Target, a bacterial RNA-binding protein: MNECDMRVGSIVLSTQGRDKGNYFLVVAVEKGFVYLADGGMRKLSQPKKKNVRHVSDSGKVVDAIAVKLLAKQKVFDSEVKSALRQFQQESGE

Starting binder, an 84-residue minibinder: MEESRKEVIKIIKAFSDNLKEPALKDLGLIGAAQNLSVVIEKLKKEGASAKEIKRYKKLYEAADKMDLEKSKRLAKKVKKILEQ

The site spans the target's strand residues Val27, Tyr35 and Lys49 and two loop segments, Leu44 to Pro47 and Lys72 to Phe76. The binder meets it with its first two helices, the loop between them and a later loop. All structures and binding effects here are model predictions, so experiments might show something different.

## Round 1: position 66

Binder methionine 66, a loop residue resting against target Lys72, is mutated to phenylalanine. Predicted binding is stronger, and this design becomes the running best. Phe66 keeps the contact, although binder Ala14 and Ile30 lose some packing. A rigid ring may offer the lysine's hydrocarbon stem a better surface.

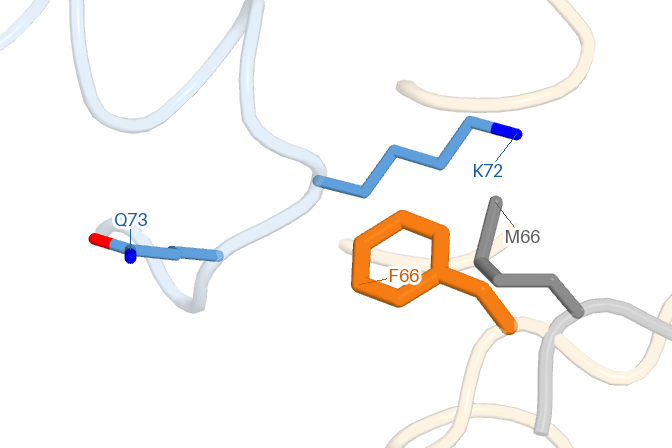
Methionine 66 to phenylalanine near target Lys72 and Gln73, with the old side chain gray, the new one orange and target residues blue. In every panel, a dashed line is a polar contact in that particular model; only those that persist from model to model count as bonds in the text.

## Round 2: positions 18 and 64

The binder mutations are asparagine 18 to glutamine and aspartate 64 to glutamate. Asn18, in helix 1, hydrogen-bonds to the target's Ser45 backbone, and Asp64, in helix 3, forms a salt bridge with target Lys74. The calculation strongly disfavors the pair. Gln18 reaches the backbone of both Leu44 and Ser45 and the salt bridge survives, but binder Gln34 and Asn35 lose hydrogen bonds to target Asp77 and Ser45. Either longer side chain might disturb the fit.

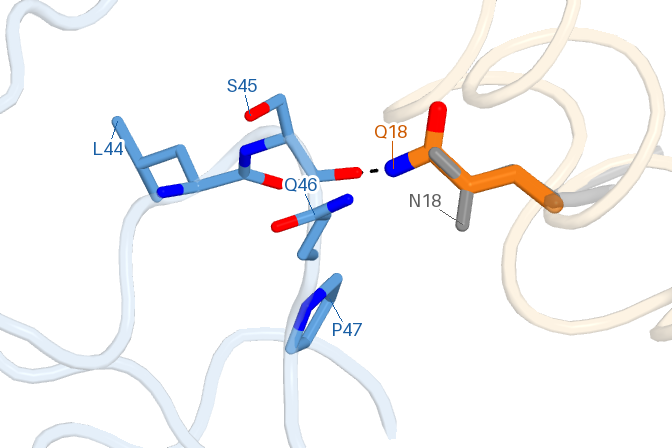
Asparagine 18 to glutamine beside target Leu44 to Pro47.

## Round 3: position 18

Binder asparagine 18, the partner of the target's Ser45 backbone, is mutated to alanine. This is predicted to destabilize the complex severely, and no reliable binding mode emerges. Alanine's side chain cannot hydrogen-bond, which suggests that the amide anchors the binder.

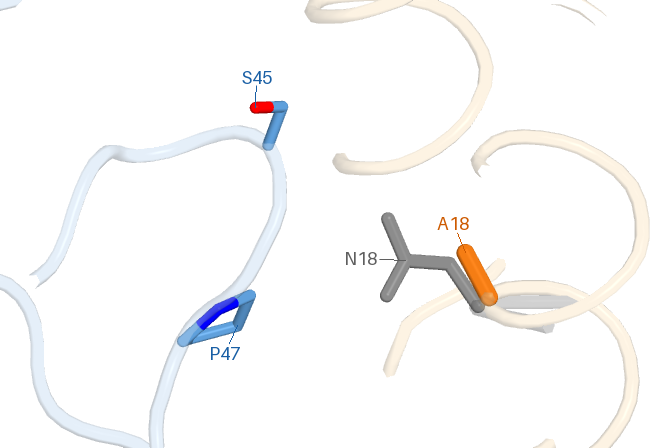
Asparagine 18 to alanine near target Ser45 and Pro47.

## Round 4: positions 24 and 27

This round combines binder leucine 24 to phenylalanine with leucine 27 to arginine. Loop residue Leu24 lies against target Tyr35 and Pro47, while Leu27, in helix 2, touches target Val27, Leu44 and Pro47. Predicted binding is much weaker, with the binder's placement uncertain. Added bulk, a charge on this nonpolar patch, or both could be responsible.

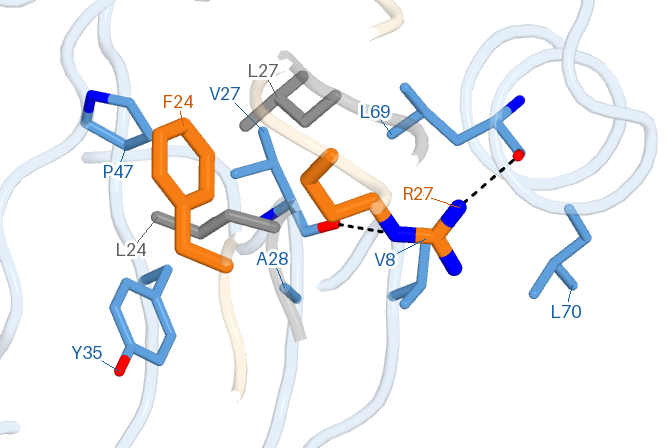
Leucine 24 to phenylalanine and leucine 27 to arginine near target Val27, Tyr35 and Pro47.

## Round 5: position 21

Binder glutamate 21 is mutated to tyrosine. From its loop, the glutamate hydrogen-bonds to target Tyr35 and pairs with Lys49, despite the nearby negative charge of Glu30. The mutation is expected to hurt. Tyr21 leans on Tyr35 and Lys49, but this packing apparently cannot replace the salt bridge and hydrogen bond.

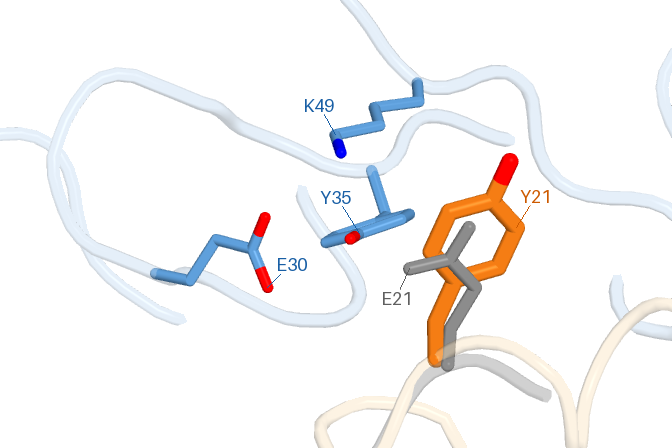
Glutamate 21 to tyrosine among target Glu30, Tyr35 and Lys49.

## Round 6: positions 26 and 66

Two binder residues that touch target Lys72 change together: aspartate 26 to glutamate, in helix 2, and phenylalanine 66 to aspartate. The result is heavily disfavored by the calculation, which finds no dependable arrangement. Lys72 may need nonpolar cover more than another acid, though the two effects cannot be separated.

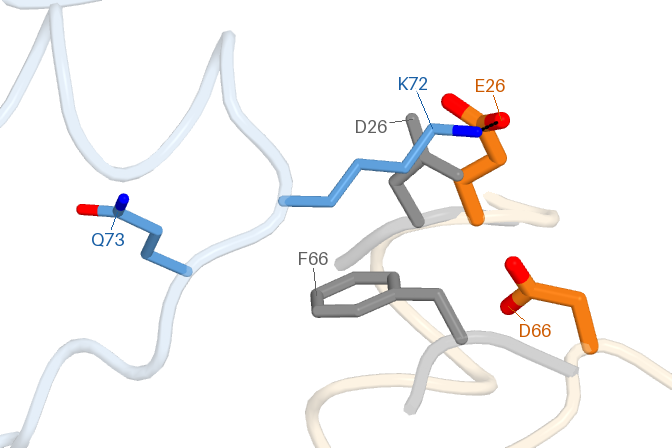
Aspartate 26 to glutamate and phenylalanine 66 to aspartate near target Lys72 and Gln73.

## Round 7: positions 14 and 24

The binder mutations are alanine 14 to glutamine and leucine 24 to isoleucine. Ala14, in helix 1, only grazes target Ser45 and Gln46, while Leu24 contacts Tyr35 and Pro47. Together they are predicted to stabilize the complex greatly, giving a new running best. Gln14 lies along Gln46 and hydrogen-bonds to it, whereas Ile24 retains only Tyr35. The added polar contact is a plausible cause, but is not tested alone.

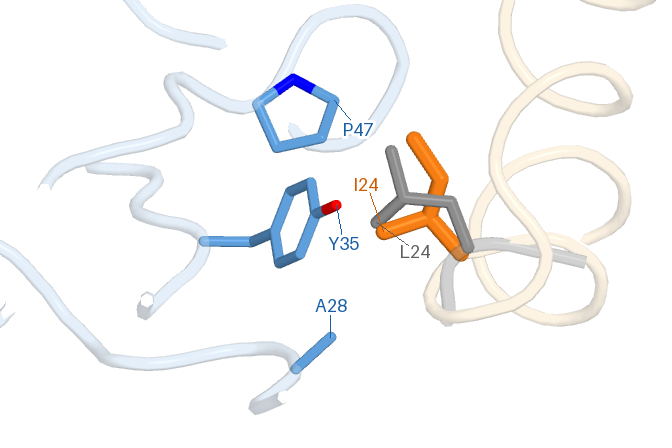
Leucine 24 to isoleucine near target Ala28, Tyr35 and Pro47.

## Round 8: position 30

Binder isoleucine 30, in helix 2, is mutated to valine. The isoleucine lightly brushes target Leu44, Leu69, Gln73 and Val75. Predicted binding is weaker, even though Val30 settles against Val75 and binder Asp26 gains a salt bridge to Lys72. The smaller side chain may fill this mostly nonpolar space less well.

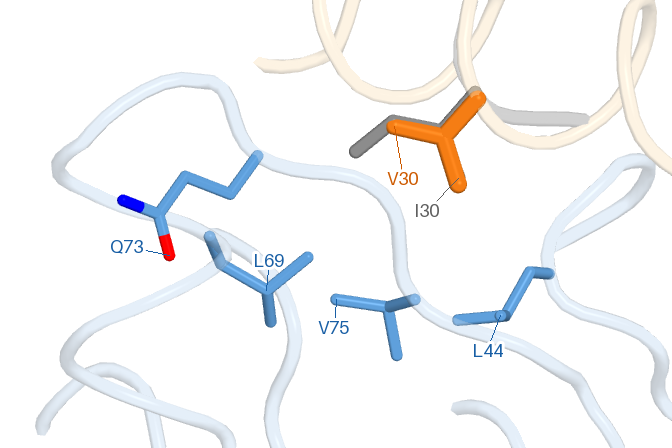
Isoleucine 30 to valine amid target Leu44, Leu69, Gln73 and Val75.

## Round 9: positions 23 and 64

Binder alanine 23 to tyrosine is paired with aspartate 64 to glutamate. Loop residue Ala23 sits against target Tyr35, and Asp64 pairs with target Lys74. The combination is expected to hurt badly, and the binder cannot be placed with confidence. The ring may crowd Tyr35, although Glu64 was also present in round 2 and could contribute.

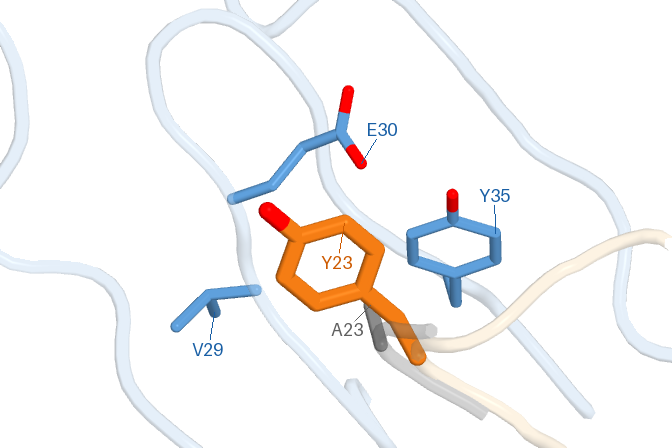
Alanine 23 to tyrosine near target Val29, Glu30 and Tyr35.

## Round 10: positions 14 and 25

The binder mutations are glutamine 14 to alanine and lysine 25 to isoleucine. Gln14 hydrogen-bonds to target Gln46, while Lys25, in helix 2, has no lasting target contact. The calculation disfavors the pair. Ala14 still touches Gln46, and Ile25 stays off the interface. The missing hydrogen bond is a likely cause, though an indirect effect of Ile25 remains possible.

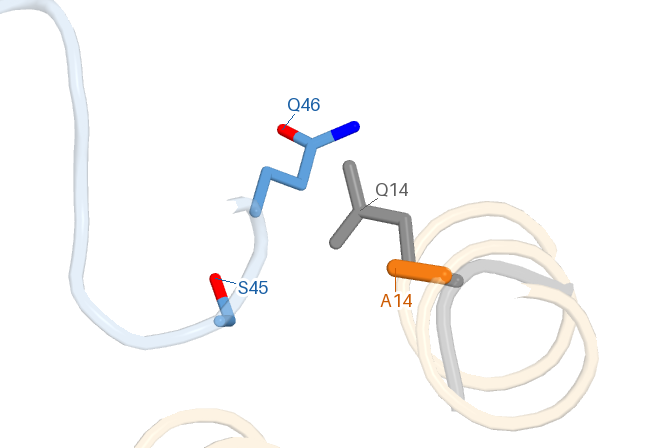
Glutamine 14 to alanine beside target Ser45 and Gln46.

## Round 11: positions 8 and 30

Binder valine 8 to isoleucine accompanies isoleucine 30 to valine. Val8, in helix 1, lies off the interface, and Ile30 skims target Leu44, Leu69, Gln73 and Val75. Predicted binding is far weaker. Val30 only brushes Gln73 and Val75, and binder Asp26 again pairs with Lys72. Ile8 makes no steady target contact, so contacts do not explain the steeper drop than in round 8.

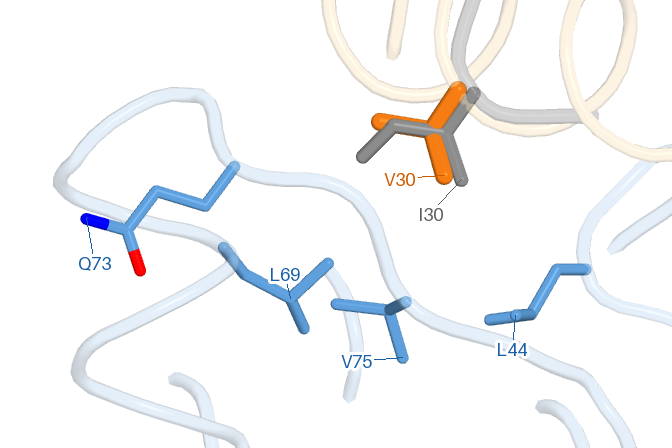
Isoleucine 30 to valine near target Leu44, Leu69, Gln73 and Val75.

## Round 12: positions 4 and 30

Here binder serine 4 to threonine joins isoleucine 30 to valine. Ser4, in helix 1, has no persistent target partner, and Ile30 makes the same light contacts. The pair is predicted to destabilize the complex substantially. Thr4 remains off the interface, and Val30 again just reaches target Gln73 and Val75. Poorer filling may contribute, but the size of the loss is unexplained.

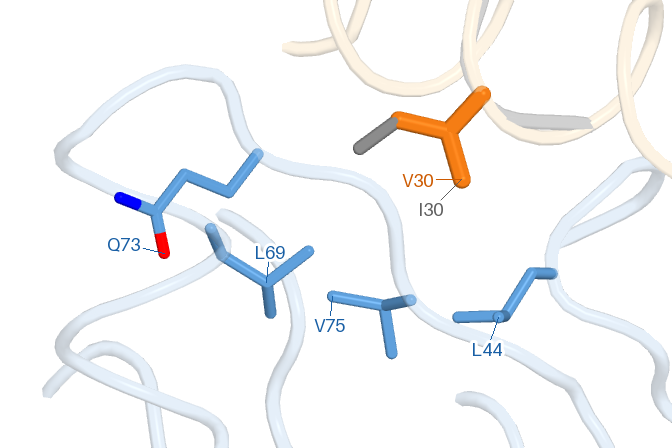
Isoleucine 30 to valine, with target Leu44, Leu69, Gln73 and Val75.

## Round 13: positions 24 and 31

The binder mutations are isoleucine 24 to leucine and glycine 31 to methionine. Ile24 rests on target Tyr35, and Gly31, in helix 2, scarcely meets target Ser45. The pair is expected to help and becomes the running best. Leu24 regains Pro47, and Met31 covers Leu44 and Ser45. Binder Gln14 now hydrogen-bonds to Ser45, and Asp26 and Ile30 engage Lys72, while Leu27 loses Leu44 and Pro47. Added nonpolar packing from either mutation may explain the gain.

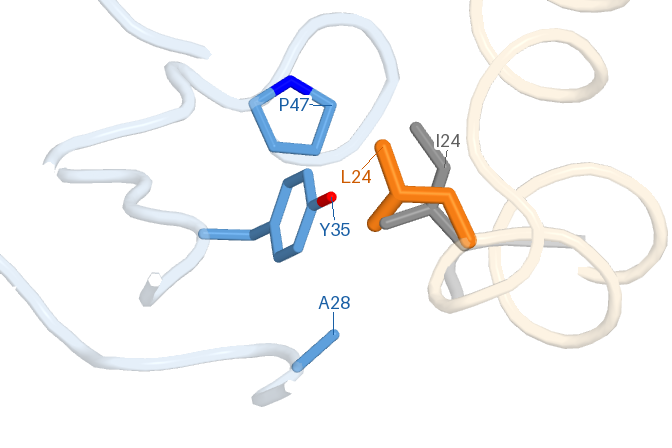
Isoleucine 24 to leucine near target Ala28, Tyr35 and Pro47.

## Round 14: positions 14 and 31

Binder glutamine 14 to tyrosine is combined with methionine 31 to phenylalanine. Gln14 hydrogen-bonds to target Ser45, and Met31 lies over Leu44 and Ser45. The calculation strongly disfavors this design. Tyr14 hydrogen-bonds to Gln46 instead, and Phe31 keeps methionine's partners. One or both rigid rings may fit this target loop less well than flexible chains do.

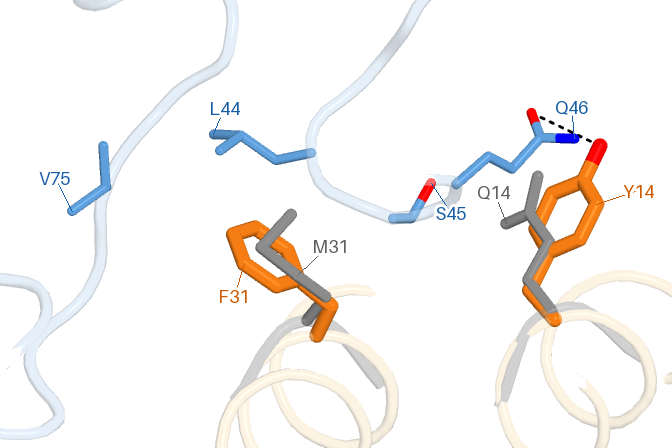
Glutamine 14 to tyrosine and methionine 31 to phenylalanine near target Leu44, Ser45 and Gln46.

## Round 15: position 23

Binder alanine 23, which touches target Tyr35, is mutated to tyrosine on its own. Predicted binding is weaker. Tyr23 contacts target Glu30 instead, and binder Gln34 loses target Phe76. The space beside Tyr35 seems to suit a small residue.

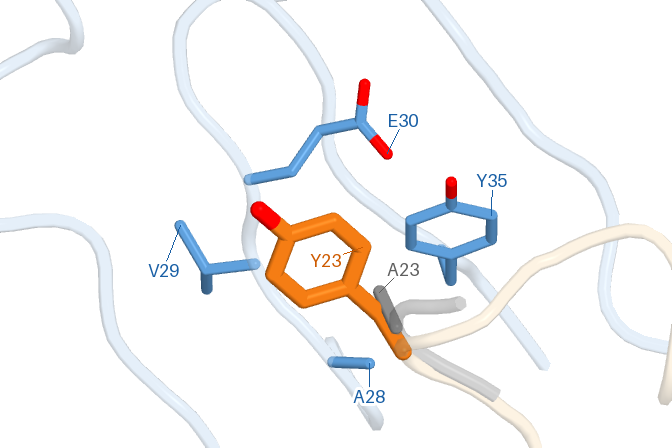
Alanine 23 to tyrosine near target Ala28, Val29, Glu30 and Tyr35.

## Round 16: positions 23 and 34

The binder mutations are alanine 23 to aspartate and glutamine 34 to glutamate. Ala23 contacts target Tyr35, while Gln34, in helix 2, lies against target Lys74 and Phe76 and hydrogen-bonds to the Val75 backbone. The pair is predicted to destabilize the complex. The binder shifts, and its Gln14, Asn18 and Glu21 lose their hydrogen bonds. Glu34 pairs with Lys74 but approaches target Asp77, and Asp23 meets target Glu30, so like-charge repulsion may contribute.

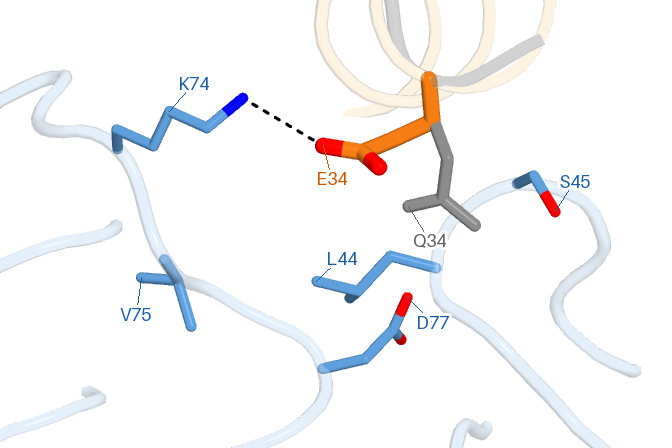
Glutamine 34 to glutamate near target Lys74, Val75 and Asp77, with the old binder overlaid on the new pose.

## Final design

The best design overall, from round 13: MEESRKEVIKIIKQFSDNLKEPALKDLGLIMAAQNLSVVIEKLKKEGASAKEIKRYKKLYEAADKFDLEKSKRLAKKVKKILEQ

It carries alanine 14 to glutamine, glycine 31 to methionine and methionine 66 to phenylalanine. Its interface is modelled confidently, and predicted binding is much stronger than at the start.

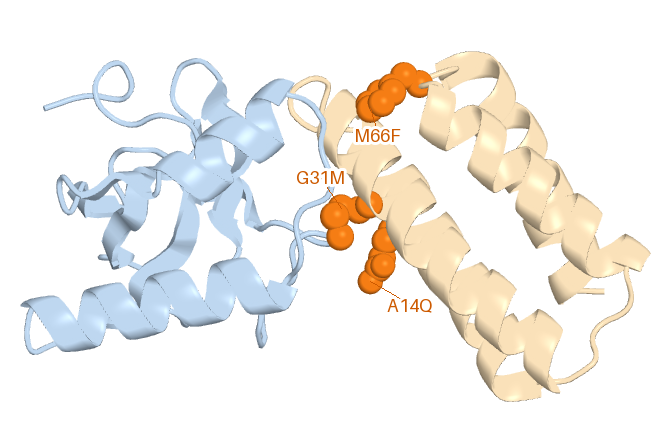
The final complex, with the target pale blue, the binder pale orange and mutated side chains as orange spheres.

The predictions favor a nonpolar center edged with specific polar contacts. At the center, they favor binder Leu24 on target Tyr35 and Pro47, Leu27 on Val27, isoleucine over valine at 30, and flexible Met31 on Leu44 and Ser45. Target Lys72 is served by an aromatic ring at binder position 66 and an aspartate at 26. At the edges, they favor amides at binder positions 14 and 18 for target Ser45, another at 34 for the Val75 backbone, and an acid at 21 for Tyr35 and Lys49.

Single mutations argue against removing the Asn18 amide, trading Glu21 for a ring, shortening Ile30 or enlarging Ala23. Paired mutations suggest, less certainly, avoiding charge at binder positions 27 and 66, rings at 14, 24 and 31, a longer acid at 64, and new acids facing target Glu30 or Asp77.